The surface covered by this nanobody is a largely helical patch of a WGR domain-containing protein from Nitrincola, where alanine and leucine side chains lie among positively charged arginines, with a loop alongside. The structures and outcomes described here all come from computational prediction, and none has been tested in the laboratory.

Target sequence, possibly one domain of the protein: MLLRWQNDNQYFTIRVYRDLMGDLILTQSWGDCSSDDSEFTHTLLSSFEEAETIVAKWRLILLRRGFYEHPSDSE

Starting nanobody: EVQLVESGGGLVQPGRSLTLSCAASGSSISALYMGWYRQAPGKQRELVAAIWSSFTVYADSVKGRFTISRDNAKNSIYLQMNSLRPEDTALYYCARILVGSAGGFYWGQGTQVTVSS

Numbering is sequential along each chain and follows no antibody scheme. At the start, binder Y33, W52, F55, V57, I97 and V99, from the three binding loops (CDRs), cover the target helix between T53 and R64. From the binder's framework, L47 rests on target L63 and R64, and D60 forms a salt bridge with that arginine. Binder G100 and S101 reach the target loop at E69 and S72. This design is the current lead until a variant scores above it.

Problem: What does V57D, in the binder's CDR2, do?

Solution: Predicted binding is much weaker. Valine lies against target L60 and R64, whereas the aspartate variant has no reliable placement. An acid might seem to suit the arginine, but burying a charge beside the leucine probably costs more than it returns.

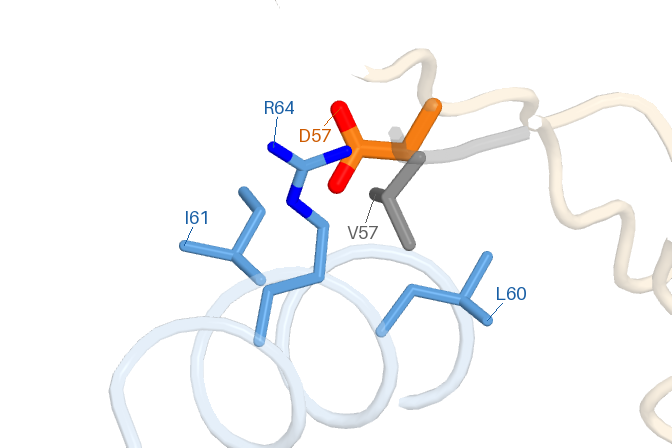
V57D near target L60, I61 and R64, with the old side chain gray, the new one orange and target residues blue. Throughout, dashed lines are the polar contacts of just the one model drawn; a bond that most other predictions lack is treated as absent in the text.

Problem: How does Y33I in CDR1 fare?

Solution: It scores far below the current lead. Tyrosine covers target A56, R59 and L60 and hydrogen-bonds to R59. Isoleucine has neither the broad ring nor the hydroxyl, which may be why no dependable complex emerges.

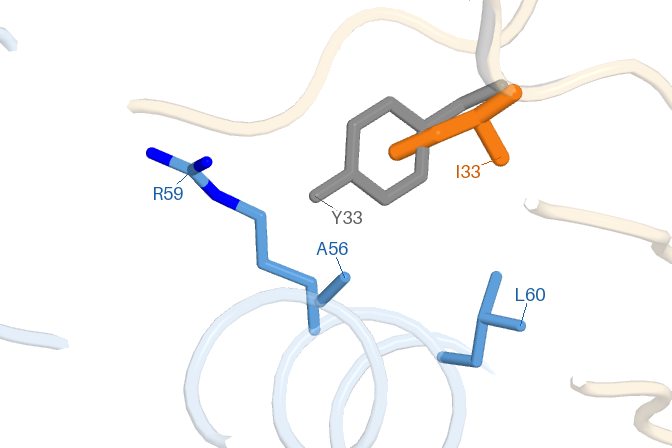
Y33I overlaid on the earlier pose, with target A56, R59 and L60.

Problem: What follows from V57L in CDR2?

Solution: The modelled interface deteriorates sharply. Valine's fit against target L60 and R64 gives way to an uncertain arrangement. Since leucine is also hydrophobic, size and branching appear to matter here as well as polarity.

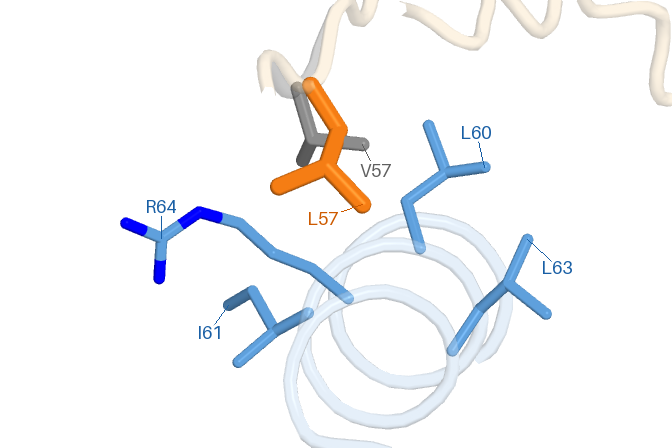
V57L overlaid on the earlier pose, with target L60, L63 and R64.

Problem: What is the effect of I97R in CDR3?

Solution: It is predicted to be very harmful. Isoleucine makes a nonpolar contact with target L63, and with arginine the binder finds no clear position. A long, charged side chain is probably a poor partner for that leucine.

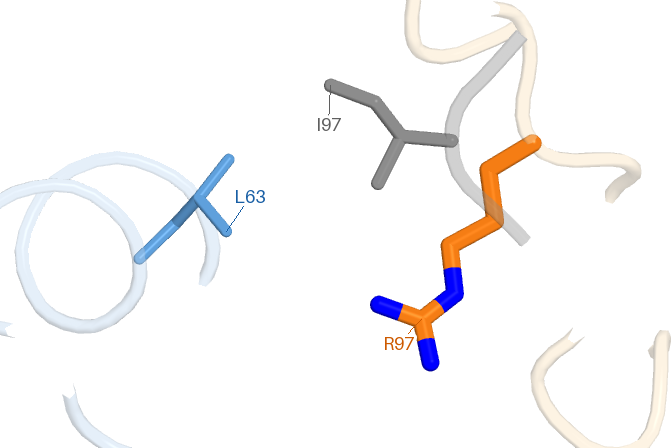
I97R set on the earlier pose, beside target L63.

Problem: How does W52I in CDR2 compare with the current lead?

Solution: It comes out far behind in the prediction. Tryptophan rests on target T53 and A56, while the variant cannot be placed with confidence. Isoleucine may lack the reach and flat face to cover these small residues.

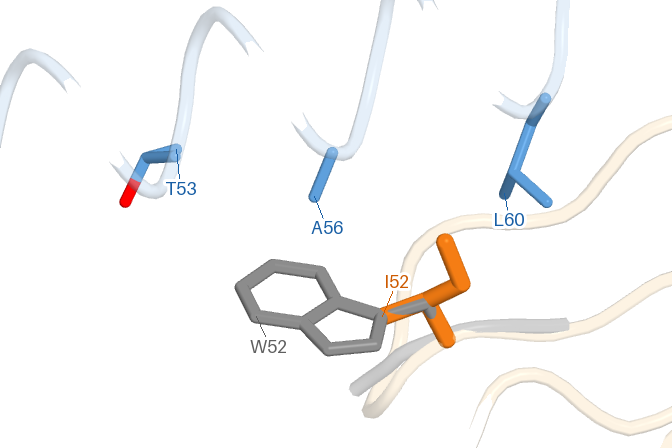
W52I set on the earlier pose, with target T53, A56 and L60.

Problem: What happens with Y58D in CDR2?

Solution: The modelled interface improves, and this variant becomes the current lead. Both residues hydrogen-bond to target R64 through the backbone, so that contact does not explain the gain. The added negative charge may complement the positively charged helix from a distance.

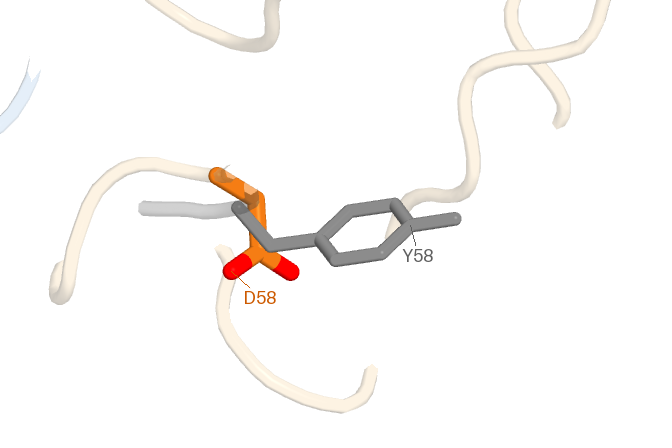
Y58D, with no target residue close enough to be drawn.

Problem: Does D58E, a longer acid at the same position, make a difference?

Solution: Predicted binding is about the same, and D58 stays. The backbone hydrogen bond to target R64 persists, consistent with a position where charge could matter more than exact length.

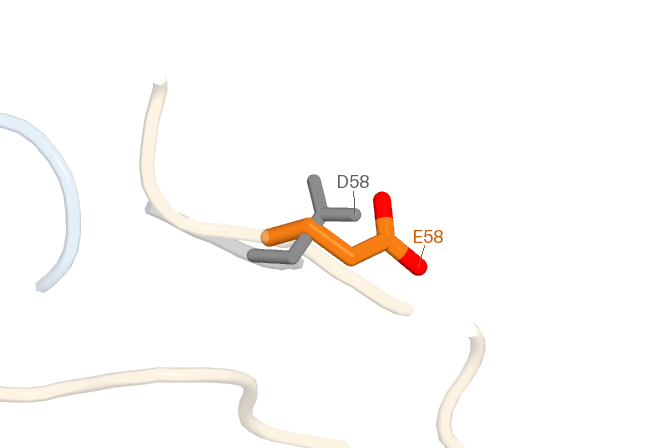
D58E, with no target residue near enough to show.

Problem: What comes of I97L in CDR3?

Solution: The variant scores far below the current lead. Isoleucine only grazes target L63 in that design, yet with leucine the whole binding arrangement becomes uncertain. So light a contact does not account for this; isoleucine's branching near the backbone may help shape CDR3.

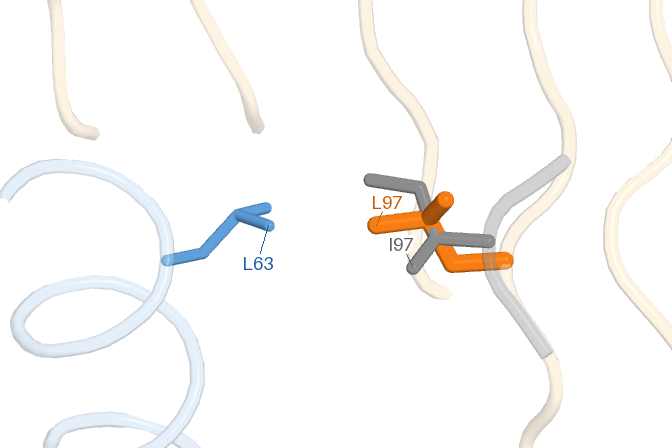
I97L superimposed on the earlier pose, beside target L63.

Problem: How does the design respond to F55R in CDR2?

Solution: Predicted binding is far weaker. In the current lead, phenylalanine lies against target K57, L60 and I61, but the arginine variant has no settled position. It plausibly gives up hydrophobic packing while bringing a positive charge close to the lysine.

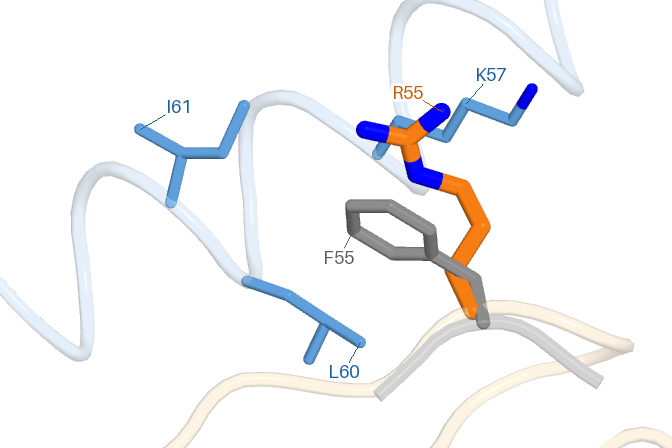
F55R superimposed on the earlier pose, with target K57, L60 and I61.

Problem: And F55G, at the same position?

Solution: This too is predicted to be very harmful. Glycine leaves no side chain to cover target K57, L60 and I61, and no convincing complex forms in the model. Since no charge is added, lost packing or a more flexible loop is the likely cause.

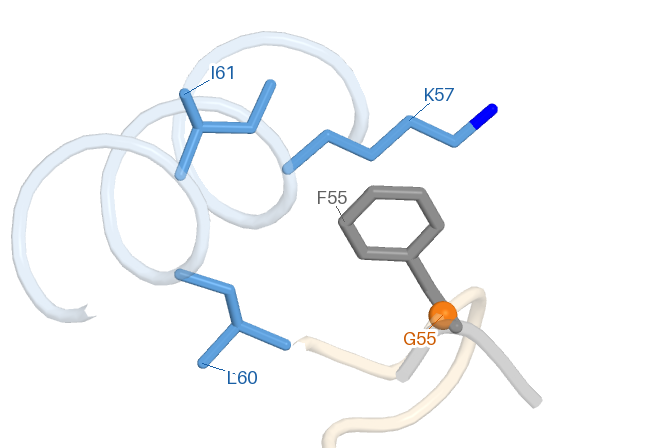
F55G overlaid on the earlier pose, with target K57, L60 and I61.

Problem: Where does F55L rank?

Solution: It comes out behind in the prediction, though by less than arginine or glycine. Leucine touches target A56 and K57 in place of K57, L60 and I61, while binder W52 trades target L60 for target E52. A smaller hydrophobic group seems to do only part of the ring's job.

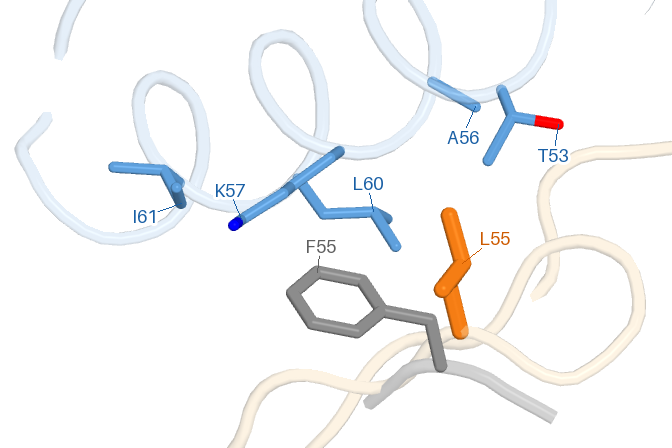
F55L among target T53, A56, K57, L60 and I61.

Problem: What does W52Y in CDR2 change?

Solution: It is predicted to be harmless but brings no gain, so W52 stays. Of tryptophan's contacts with target T53, A56 and L60, tyrosine keeps only A56. Binder F55 shifts from target L60 and I61 to T53 and A56, binder Y33 loses its hydrogen bond to target R59, and binder G100 gains a backbone-to-backbone one with target S72. These changes may roughly cancel, with an aromatic ring sustaining the interface where isoleucine does not.

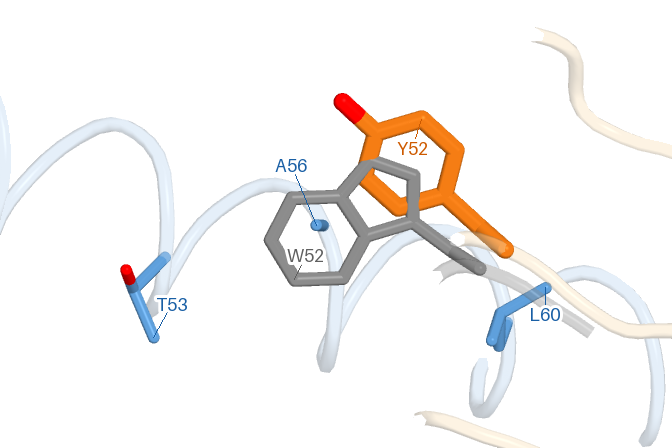
W52Y with target T53, A56 and L60.

Problem: How does S101A in CDR3 turn out?

Solution: It scores about level with the current lead and is not kept. Serine brushes target P71 and S72, and alanine brushes only S72. The hydroxyl appears to contribute little at this edge of the interface.

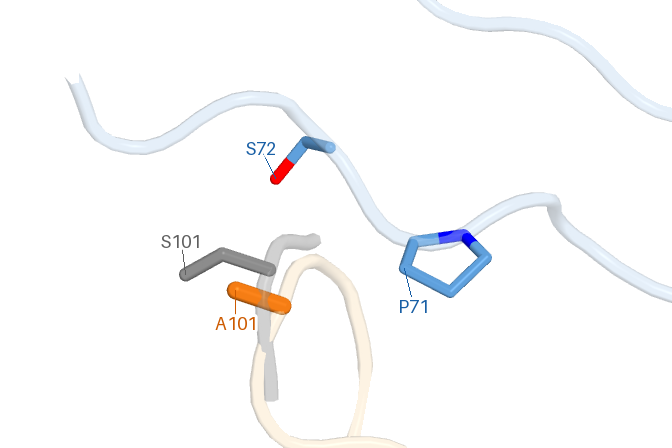
S101A beside target P71 and S72.

Problem: What about S101G?

Solution: The modelled interface deteriorates severely. The binder's placement becomes unreliable, which serine's faint contacts with target P71 and S72 do not explain. Because alanine is tolerated, glycine's extra backbone freedom may be unsettling CDR3.

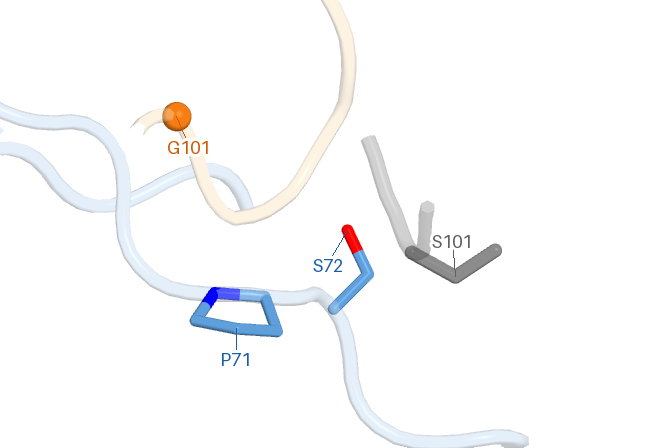
S101G set on the earlier pose, beside target P71 and S72.

Problem: What does Y33I do now that the binder carries D58?

Solution: Predicted binding is again much weaker. Tyrosine's packing on target A56, R59 and L60 and its hydrogen bond to R59 give way to an ill-defined complex. The acid in CDR2 apparently cannot make up for them.

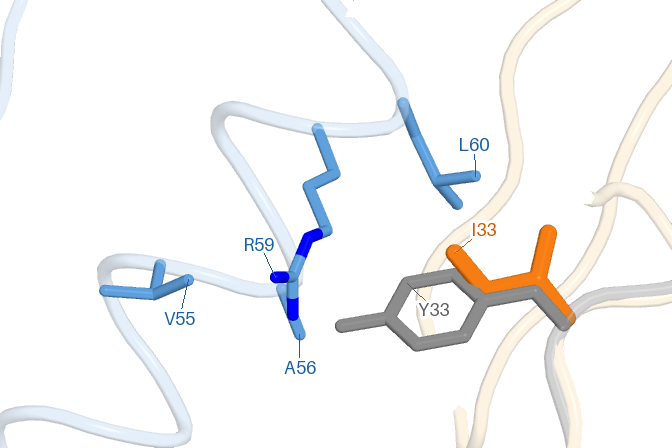
Y33I superimposed on the earlier pose, with target V55, A56, R59 and L60.

Problem: How does V99F in CDR3 fare?

Solution: It comes out ahead in the prediction, making Y58D+V99F the current lead. Valine touches only target R59, whereas phenylalanine reaches E69 as well, and binder A50 gains a contact with target L60. The larger ring probably helps by spanning helix and loop, lying along the nonpolar stems of the two charged side chains.

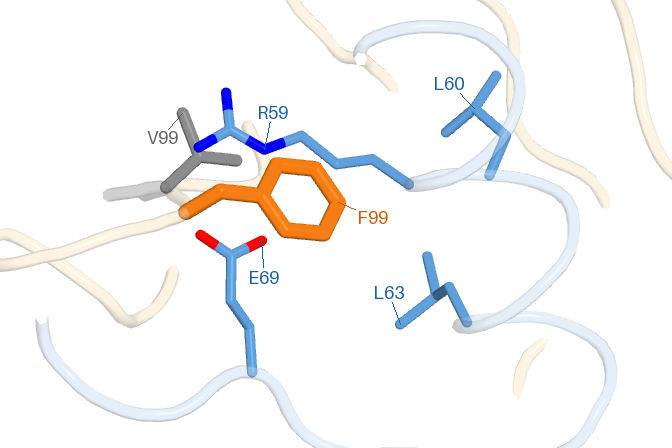
V99F with target R59, L60, L63 and E69.

Problem: What is the result of Y33L in CDR1?

Solution: It scores far below the current lead. With tyrosine no longer covering target A56, R59 and L60 or hydrogen-bonding to R59, the binder has no well-defined position. Leucine and isoleucine behave alike, suggesting a need for the ring, the hydroxyl or both.

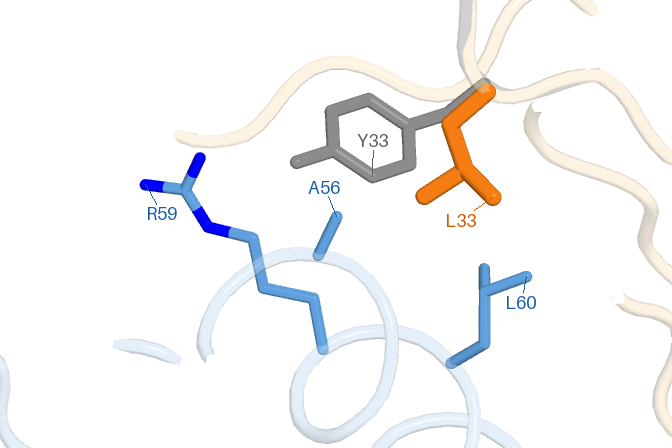
Y33L overlaid on the earlier pose, with target A56, R59 and L60.

Problem: How does F55R behave when added to Y58D+V99F?

Solution: The modelled interface deteriorates greatly. Arginine keeps phenylalanine's contact with target K57 but not those with L60 and I61. Binder Y33 and A50 also lose target L60, and binder W52 loses target T53, so the ring may help seat its neighbours on the helix.

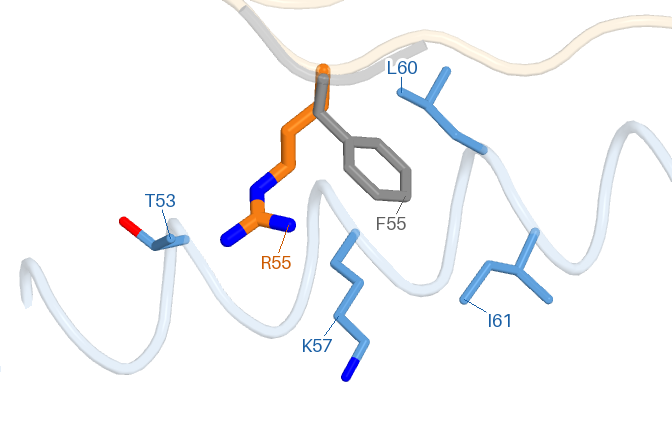
F55R with target T53, K57, L60 and I61.

Problem: What does I97L do with F99 nearby in CDR3?

Solution: The replacement is predicted to be very harmful. Isoleucine sits against target L63 in the current lead, and the leucine variant cannot be reliably positioned. As the two are equal in size and both nonpolar, shape is the likely difference.

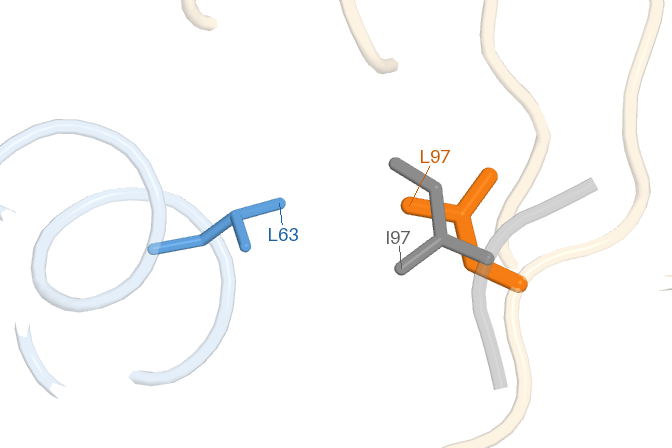
I97L beside target L63.

The best design overall is Y58D+V99F. It comes out far ahead of the start in the prediction, and its interface is modelled with moderate confidence.

Its sequence: EVQLVESGGGLVQPGRSLTLSCAASGSSISALYMGWYRQAPGKQRELVAAIWSSFTVDADSVKGRFTISRDNAKNSIYLQMNSLRPEDTALYYCARILFGSAGGFYWGQGTQVTVSS

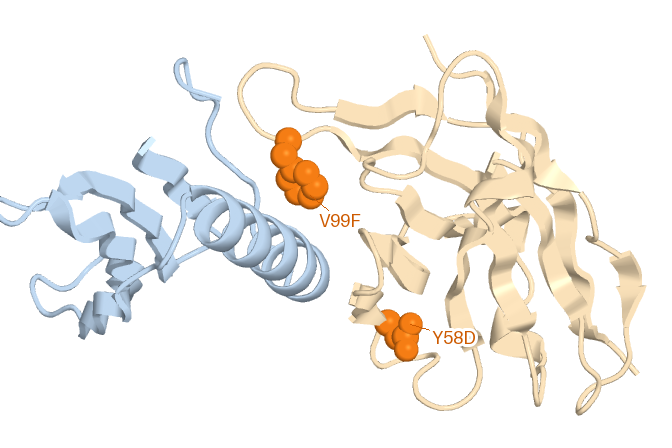
The whole final complex, with the target pale blue, the binder pale orange and the side chains from Y58D+V99F as orange spheres.

The predictions favor a binder that covers the target helix with aromatic rings and closely fitted nonpolar side chains. That means tyrosine at binder position 33 over target A56, R59 and L60, tryptophan or tyrosine at 52 against target A56, phenylalanine at 55 on target K57, L60 and I61, and phenylalanine at 99 across target R59 and E69. Binder V57 and I97, both branched close to the backbone, suit target L60 and L63 respectively.

Around this core, the predictions favor an acid of either length at binder position 58. The best design also retains the packing of binder L47, the salt bridge from binder D60 to target R64 and the backbone hydrogen bond from binder G100 to target E69, although no trial tests them. Serine and alanine serve about equally at binder position 101.

The replacements to avoid in the binder, by these predictions, are non-aromatic residues at 33, 52 or 55, glycine at 101, and charges on the nonpolar patch, such as aspartate at 57 or arginine at 55 or 97. Even leucine is disfavored at 57 and 97, so this surface appears to ask for a matching shape as well as hydrophobic character.